# Antibody Fv edits against a DUF4351 domain-containing protein from Cyanophyceae

Target sequence: MRESVIYQDIRESGKAQGREEGRREEAVSLILRLLNRRLGEISSTLSQQIQELSLEQLETLGEALLDFTSLTDLTTWLSEIET

Starting Fv, numbered sequentially along each chain: VH: QVQLQQSGAELVKPGASVKLSCKASGYTFTSHDMYWVKQRPGQGLEWIGEIKPYNDKTNFNEKFKSKATLTVDKSSSTAYMQLSSLTSEDSAVYYCTRDDEENYWGQGTLVTVSA VL: DIQMTQSPASLSVSVGETVTITCRASENIGPLLAWYQQKQGKSPQLLVYANGRLADGVPSRFSGSGSGTQYSLKINSLQSEDFGSYYCQHLVILPLTFGGGTKLEIK

The two are predicted to dock like this:
């Protein structure tokens, strides 16, 4: 009896986690395309750093990106995250 | 264990072309990009360019864009660099290296351009 | 392109001394700077990456520091196996340029 309810809860939690990861992956793809257009071809090392950001961080970066004028703006923004 | 095994030394004449190989093993070849680096005798390192095995996309240091051509063979997990219209300035050791900060390097291939 | 200016070009020191090598970037590169050691006749090997992290197997006498445009590699209590050439490289935007190198020689 309790096992069936627990199984349903596990399955629903997995679906929610999958949707959130899908949204994060789409945000990563968009942010990387925007950064490449604005700043030039970024390295795979820098791309990997972007790919490790949470969805909230990616959304914040997307907003900040509108004001970026140089690579310095991106690298400064990223260093503030690590603190 | 990750390894990058490069082809053997080349002795070539000016104006010729040469194709260098870099065979990767110990990882999923398409999961990492491949860089190429030049080192002339007694001198420093120069980044030539990269190739992404996943989609064959290349990017070059502008200095080398007309000199080097980068390709991959996914079936053999091998990256290639062709150097064209060779001059004495192209005499160097050429390295392949993987794109991540764990940073695996091939052993280098010596190219000697001599009349 | 980002220029990496490395100094000194060469340095003659004794075993047991402390050495500092510097690298200046023409733009802010944040934490994405690597240091390599190259012994004669060998491929370069990663020493320090990502804001001062040591690569696996690198002795703790090596340390990297710096931020923005100014970076340093420090070698405390130099050992005989530390002689060779050292290079910095930025890893932010293409091309991924190297510093000009520092040859570390035994005095």
């Amino acid at each position: 009896m309790r096992e069936s309810v627990i199984y349903q809860d596990i399955r629903e939690s997995g679906k929610a986690q999958g949707r959130e990861e899908g949204r994060r992956e789409e945000a990563v793809s968009l942010i990387l395309r925007l950064l490449n257009r604005r700043l030039g071809e970024i390295s795979s090392t820098l791309s990997q750093q972007i790919q490790e950001l949470s969805l909230e961080q990616l959304e914040t970066l997307g907003e900040a990106l509108l004001d970026f004028t140089s690579l310095t703006d991106l690298t400064t923004w990223l260093s503030e995250i690590e603190t | 264990q990750v390894q990058l095994q490069q082809s053997g030394a080349e002795l070539v004449k000016p104006g010729a072309s040469v194709k260098l190989s870099c065979k990767a093993s110990g990882y999923t070849f398409t999961s990492h990009d491949m860089y190429w680096v030049k080192q002339r005798p007694g001198q420093g390192l120069e980044w030539i360019g990269e190739i992404k095995p996943y989609n064959d996309k290349t990017n070059f240091n502008e200095k080398f864009k007309s000199k080097a051509t980068l390709t991959v063979d996914k079936s053999s997990s091998t990256a290639y660099m062709q150097l064209s219209s060779l001059t004495s300035e192209d005499s160097a050791v050429y390295y392949c290296t993987r794109d991540d900060e764990e940073n695996y390097w091939g052993q280098g291939t010596l190219v000697t351009v001599s009349a | 392109d980002i220029q990496m200016t490395q100094s000194p070009a060469s340095l003659s020191v004794s075993v047991g001394e402390t050495v500092t090598i510097t690298c200046r970037a023409s733009e802010n590169i944040g934490p994405l700077l690597a240091w390599y050691q190259q012994k004669q006749g060998k491929s370069p090997q990663l020493l320090v990456y990502a804001n001062g992290r040591l690569a696996d197997g690198v002795p703790s006498r090596f340390s990297g520091s710096g931020s923005g445009t100014q970076y340093s590699l420090k070698i405390n209590s130099l050992q005989s196996e530390d002689f060779g050439s050292y290079y910095c490289q930025h890893l932010v935007i293409l091309p991924l340029t190297f510093g000009g190198g520092t040859k570390l020689e035994i005095k």

All structures and outcomes here are computed predictions, and no binding was measured.

## Step 1: heavy Y35->A / light I29->V

Heavy Y35 in CDR-H1 hydrogen-bonds to target S44, and light I29 in CDR-L1 grazes target T75. The edits are predicted to destabilize the complex, so the start remains the working design. The variant cannot be placed reliably, perhaps because alanine lacks the tyrosine's reach and hydroxyl.

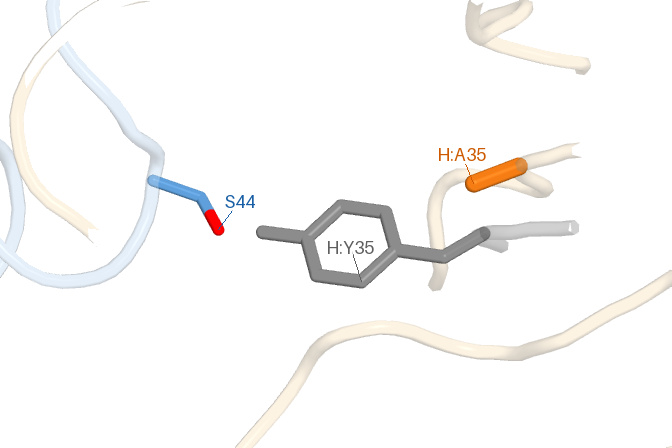
Heavy Y35->A near target S44, with the old side chain gray, the new one orange and target residues blue. Throughout, dashed lines are the polar contacts of just the one model drawn; the text counts only contacts that most of the models share.

## Step 2: heavy E101->T / light N28->L / light L94->K

Heavy E101 (CDR-H3) brushes target T45. Light N28 (CDR-L1) rests on target T72 and hydrogen-bonds to T75, while light L94 (CDR-L3) lies against target E41, bonded backbone to backbone. The modelled interaction gets much weaker, and the edits are dropped. No dependable pose emerges, so there is no evidence that the lysine pairs with target E41.

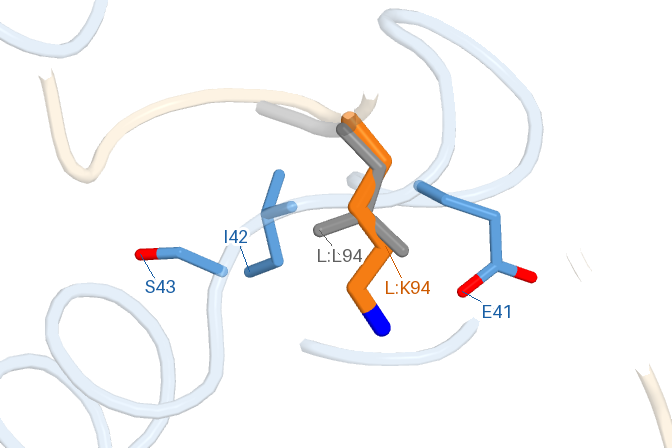
Light L94->K beside target E41, I42 and S43.

## Step 3: heavy D33->Y / light G30->Q

Heavy D33 (CDR-H1) and light G30 (CDR-L1) make glancing contact with target S44 and T75, respectively. The variant is predicted to bind worse and is discarded. The tyrosine settles against target S44, but the salt bridge to target E41 passes from heavy K57 to K52, and light L96 leaves target S43. The added bulk may shift the fit.

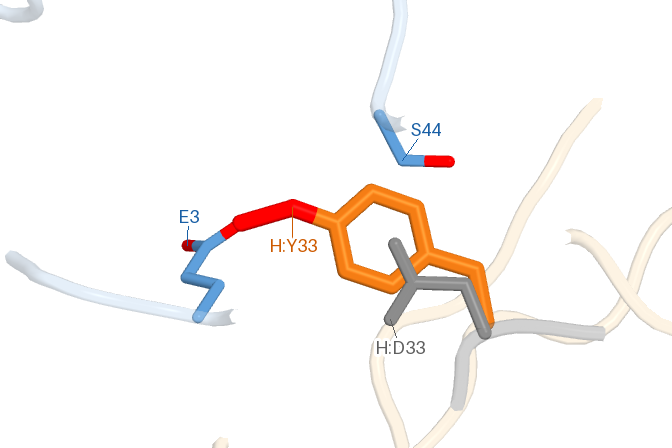
Heavy D33->Y with target E3 and S44.

## Step 4: heavy Y54->W / light N51->K / light V92->T

Heavy Y54 (CDR-H2) and light N51 (CDR-L2) have no lasting target contact. Light V92 (CDR-L3) bonds to target S43 through its backbone and leans on target L71. The edits are predicted to stabilize the complex, and all enter the working design.

Light T92 keeps valine's contacts, adding a hydroxyl to a similar shape. Light E27 gains a hydrogen bond to the target L71 backbone, heavy D33 bonds to target S44, and light L94 reaches target S43. Heavy E50 no longer sits near the like-charged target E41. A subtle reseating may explain the gain, though no edit is isolated.

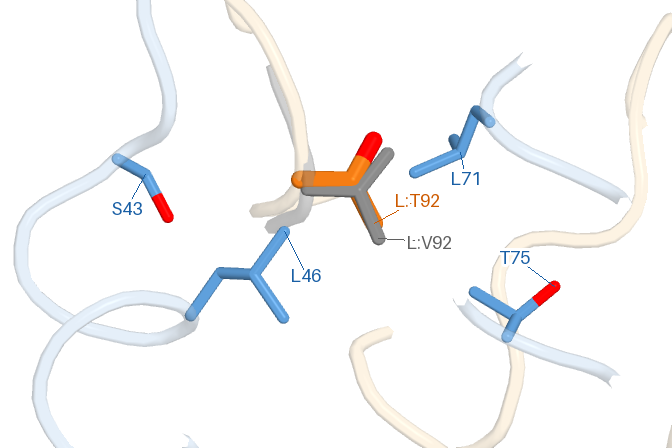
Light V92->T among target S43, L46, L71 and T75.

## Step 5: heavy W54->Y / heavy N103->D / light T92->V

Heavy W54 and N103 (CDR-H3) do not engage the target, whereas light T92 meets target S43 and L71. This variant is expected to be a much weaker binder and is set aside. Valine preserves the local contacts, yet those gained by heavy D33, light E27 and light L94 in step 4 vanish, suggesting that the reseating is undone.

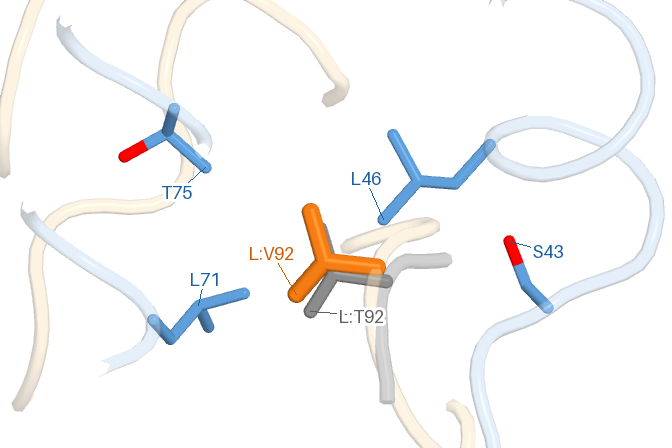
Light T92->V among target S43, L46, L71 and T75.

## Step 6: heavy E102->D / light T92->V

Heavy E102 (CDR-H3) lacks a steady contact, and light T92 adjoins target S43 and L71. The pair is far inferior by the score and is not kept. The same contacts disappear as in step 5, this time with heavy W54 intact, which points toward the shared edit at light 92.

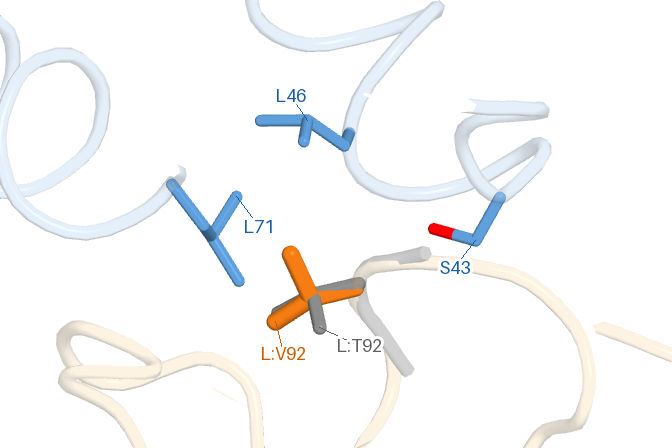
Light T92->V with target S43, L46 and L71.

## Step 7: light I93->W / light L94->H

In CDR-L3, light I93 nestles against target I42 and L71, and light L94 against target E41 and S43. Predicted binding is much worse, leaving the working design unchanged. The model finds no reliable placement; aromatic rings may fit poorly where aliphatic side chains lay.

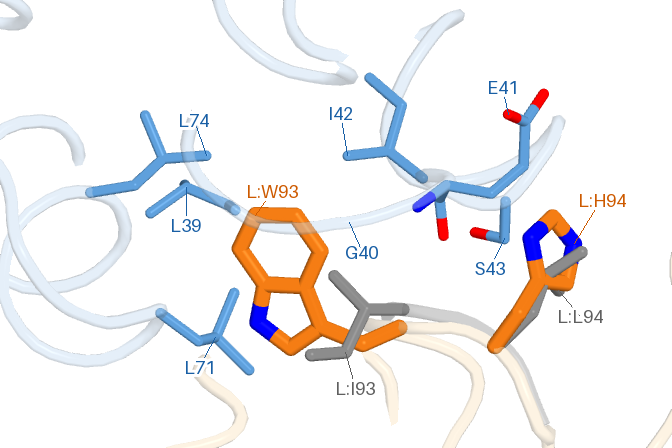
Light I93->W / light L94->H, overlaid on the earlier design's pose, with target L39 to S43, L71 and L74.

## Step 8: light N28->H / light T92->S / light I93->R

Light N28 hydrogen-bonds to target T72 and T75, while light T92 and I93 share target L71 and meet S43 and I42, respectively. The edits are predicted to destabilize the complex greatly and are rejected. The pose is uncertain. Plausibly, arginine brings charge to a hydrophobic patch while serine gives up a useful methyl group.

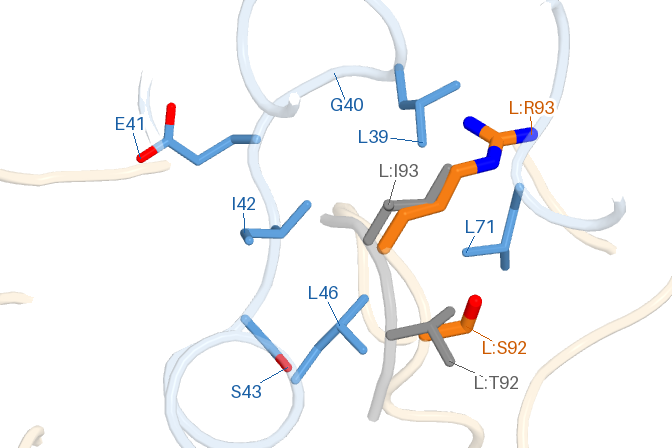
Light I93->R / light T92->S, overlaid on the earlier design's pose, with target L39 to S43, L46 and L71.

## Step 9: light T92->V / light L94->I

Both light residues touch target S43, with T92 also on target L71 and L94 on target E41. The modelled interaction weakens sharply, so neither edit stays. Isoleucine holds target E41 but loses S43. Light Y49 gains a bond to target T45, while the bonds from heavy D99 to target S44 and light E27 to target L71 break, suggesting a shifted fit.

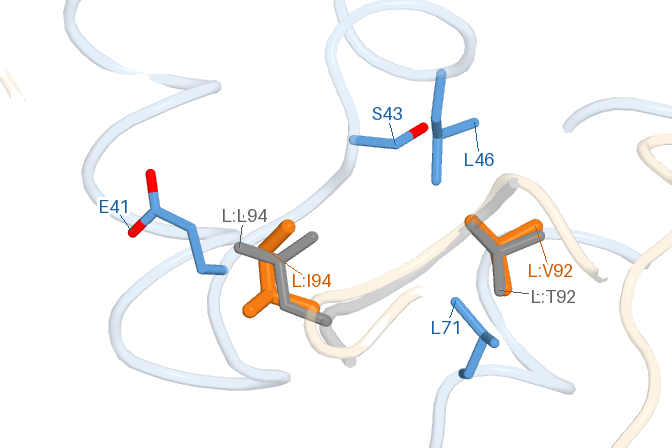
Light T92->V / light L94->I with target E41, S43, L46 and L71.

## Step 10: heavy K57->Y / light T92->V

Heavy K57 (CDR-H2) forms a salt bridge with target E41, and light T92 contacts target S43 and L71. The variant is predicted to bind far worse and is abandoned. Uncharged tyrosine only skims target E41, and light Y49, heavy D99 and light E27 change much as in step 9. Every return to valine has cost the light E27 bond, implicating threonine in positioning it, although other edits always came along.

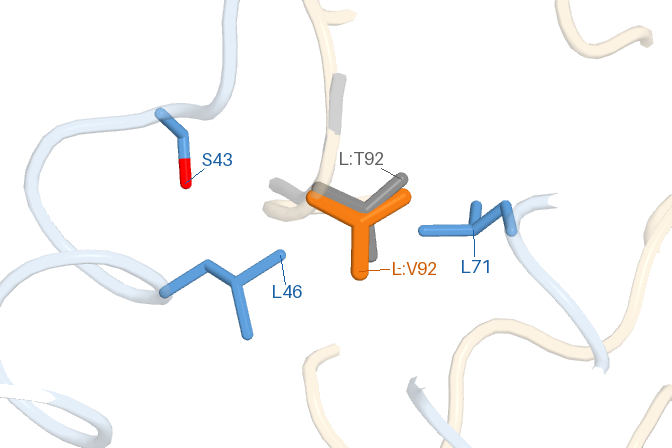
Light T92->V next to target S43, L46 and L71.

## Step 11: heavy N103->G / light L33->V

Neither heavy N103 nor light L33 (CDR-L1) touches the target consistently. The modelled interaction gets stronger, and both edits join the working design. The new residues make no contact either, but light framework residues do: I2 meets target L71, and Y49 hydrogen-bonds to target T45. Heavy D33 loses its bond to target S44, and light L94 leaves target S43. Smaller side chains may let the loops settle differently.

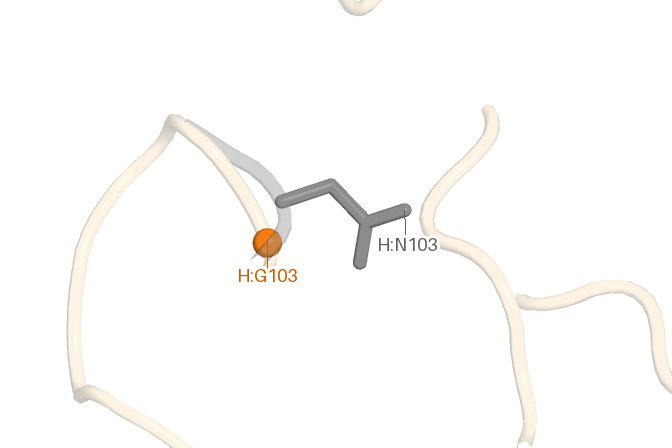
Heavy N103->G, with no target residue close enough to draw.

## Step 12: heavy H32->Y / light P31->G

Heavy H32 (CDR-H1) and light P31 (CDR-L1) have no persistent target partner. The result is expected to be a stronger binder and becomes the working design. Neither replacement engages the target, and the contacts do not explain the gain. Removing proline's backbone constraint might help CDR-L1 adjust.

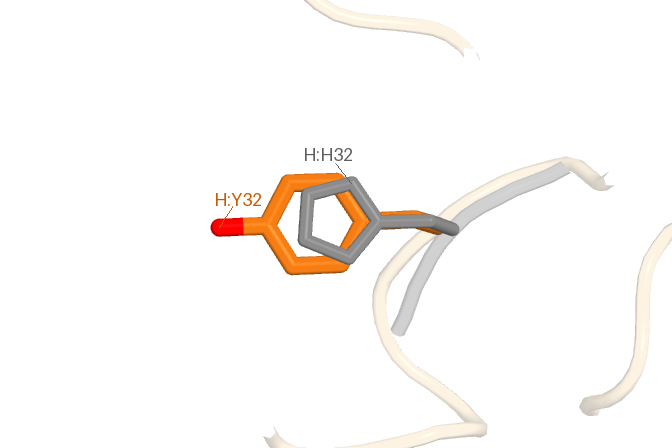
Heavy H32->Y, with no target residue within drawing range.

## Step 13: heavy D33->H / light N28->L

Heavy D33 grazes target S44. Light N28 bonds to target T72 and T75 through its backbone and to T75 through its amide. The pair is inferior by the score and is not retained. Histidine remains marginal, and heavy K52 gains a salt bridge to target E41. Leucine keeps the backbone bonds but cannot replace the amide's, a likely cost.

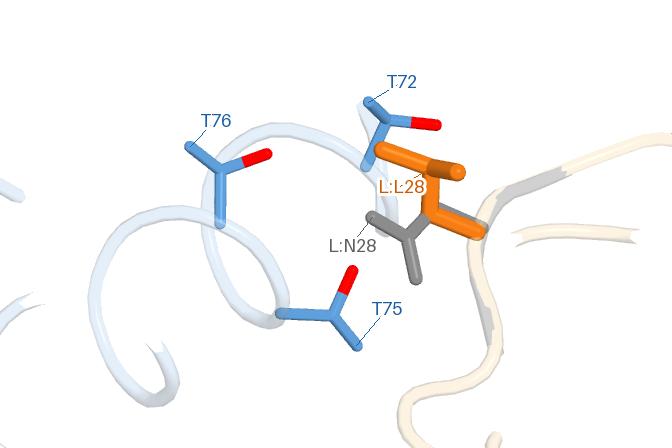
Light N28->L facing target T72, T75 and T76.

## Step 14: light T92->I / light I93->Y

Light T92 sits against target S43 and L71, and light I93 against target E41, I42 and L71. The edits are predicted to destabilize the complex severely and are dropped. No trustworthy pose results. Both side chains grow, possibly crowding the backbone pairing between CDR-L3 and the target loop.

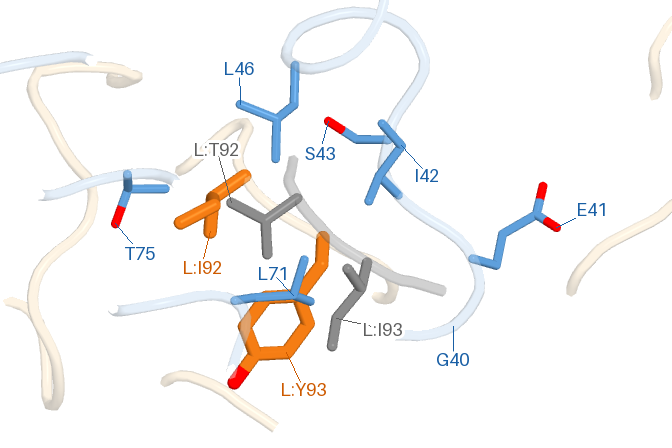
Light T92->I / light I93->Y with target G40 to S43, L46, L71 and T75.

## Step 15: light N28->L / light L94->M

Light N28 engages target T72 and T75, and light L94 engages target E41. This variant is expected to be a far weaker binder, so the working design stands. Leucine again forfeits the side-chain bond to target T75, while methionine keeps the contacts with target E41. The contacts do not explain why the loss exceeds that of step 13.

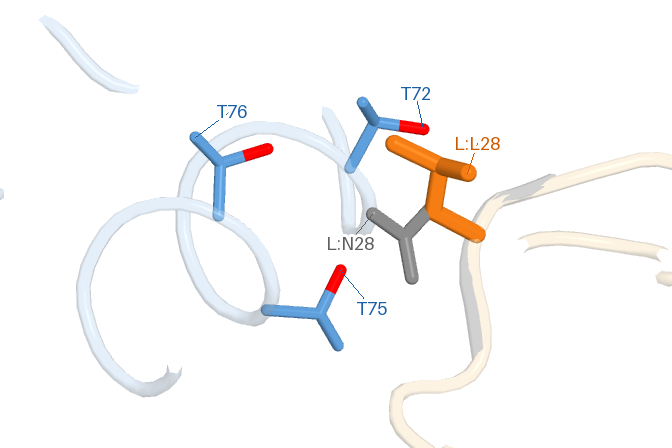
Light N28->L beside target T72, T75 and T76.

## Step 16: light L32->G / light Y49->K

Light L32 (CDR-L1) covers target T45 and L46, and light Y49 hydrogen-bonds to target T45. The modelled interaction becomes much weaker, and the edits are discarded. Both positions lose contact, light E27 loses a bond to the target T72 backbone, and heavy E50 again nears target E41. Uncovering this helical surface probably contributes.

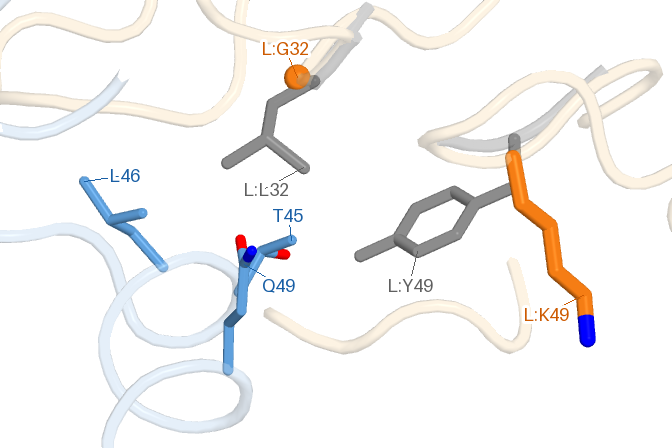
Light L32->G / light Y49->K with target T45, L46 and Q49.

## Step 17: light E27->R / light L32->I / light T92->N

Light E27 (CDR-L1) hydrogen-bonds to the backbone of target L71 and T72. Light L32 contacts target T45 and L46, and light T92 contacts target S43 and L71. The variant is predicted to bind much worse and is rejected. Its placement is unreliable. Arginine cannot accept hydrogen bonds as glutamate does, though the other edits may matter as much.

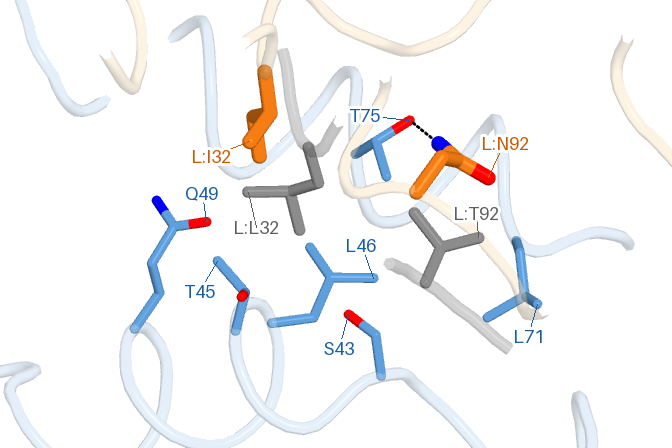
Light T92->N / light L32->I with target S43, T45, L46, Q49, L71 and T75.

## Step 18: light E27->A / light K51->N

Light E27 lies against target L71 and bonds to the backbone there and at T72. Light K51 by now forms a salt bridge with target E82. The edits are predicted to destabilize the complex and are not adopted. Alanine merely brushes target T72 and asparagine makes no stable contact, so either lost polar link could be responsible.

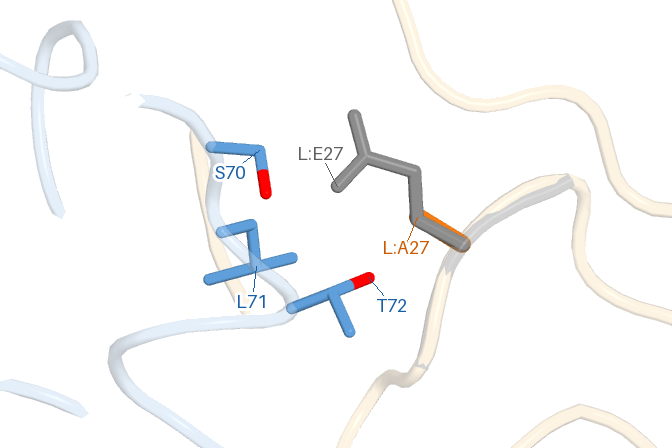
Light E27->A near target S70, L71 and T72.

## Final design

The best design is that of step 12, carrying heavy H32->Y / Y54->W / N103->G and light P31->G / L33->V / N51->K / V92->T. It is predicted to bind far better than the start, with a confidently modelled interface.

Final sequence: VH: QVQLQQSGAELVKPGASVKLSCKASGYTFTSYDMYWVKQRPGQGLEWIGEIKPWNDKTNFNEKFKSKATLTVDKSSSTAYMQLSSLTSEDSAVYYCTRDDEEGYWGQGTLVTVSA VL: DIQMTQSPASLSVSVGETVTITCRASENIGGLVAWYQQKQGKSPQLLVYAKGRLADGVPSRFSGSGSGTQYSLKINSLQSEDFGSYYCQHLTILPLTFGGGTKLEIK

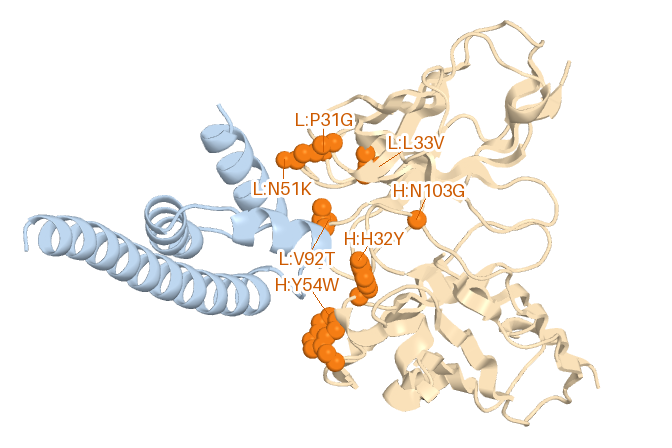
The whole final complex, with the target pale blue, the binder pale orange and side chains that differ from the start as orange spheres.

## What the predictions favor

The light chain carries most of the interface. Its CDR-L3 pairs backbone to backbone with the target loop at E41 and S43, and the predictions favor light T92, I93 and L94 there. Hydrophobic cover comes from light I93 on target I42 and L71, light I2 on target L71, and light L32 on target T45 and L46.

Around this core, the favored side chains are polar: an acceptor at light 27 for the target L71 and T72 backbone, an amide at light 28 for target T75, tyrosine at light 49 for target T45, and aspartate at heavy 99 for target S44. Lysines at heavy 57 and light 51 complement target E41 and E82.

The predictions disfavor aromatic or charged replacements at light 93 and 94, departures from threonine at light 92, and removal of these polar partners. Edits just outside the contact surface can help. Because edits always came in groups, each positional preference remains an inference.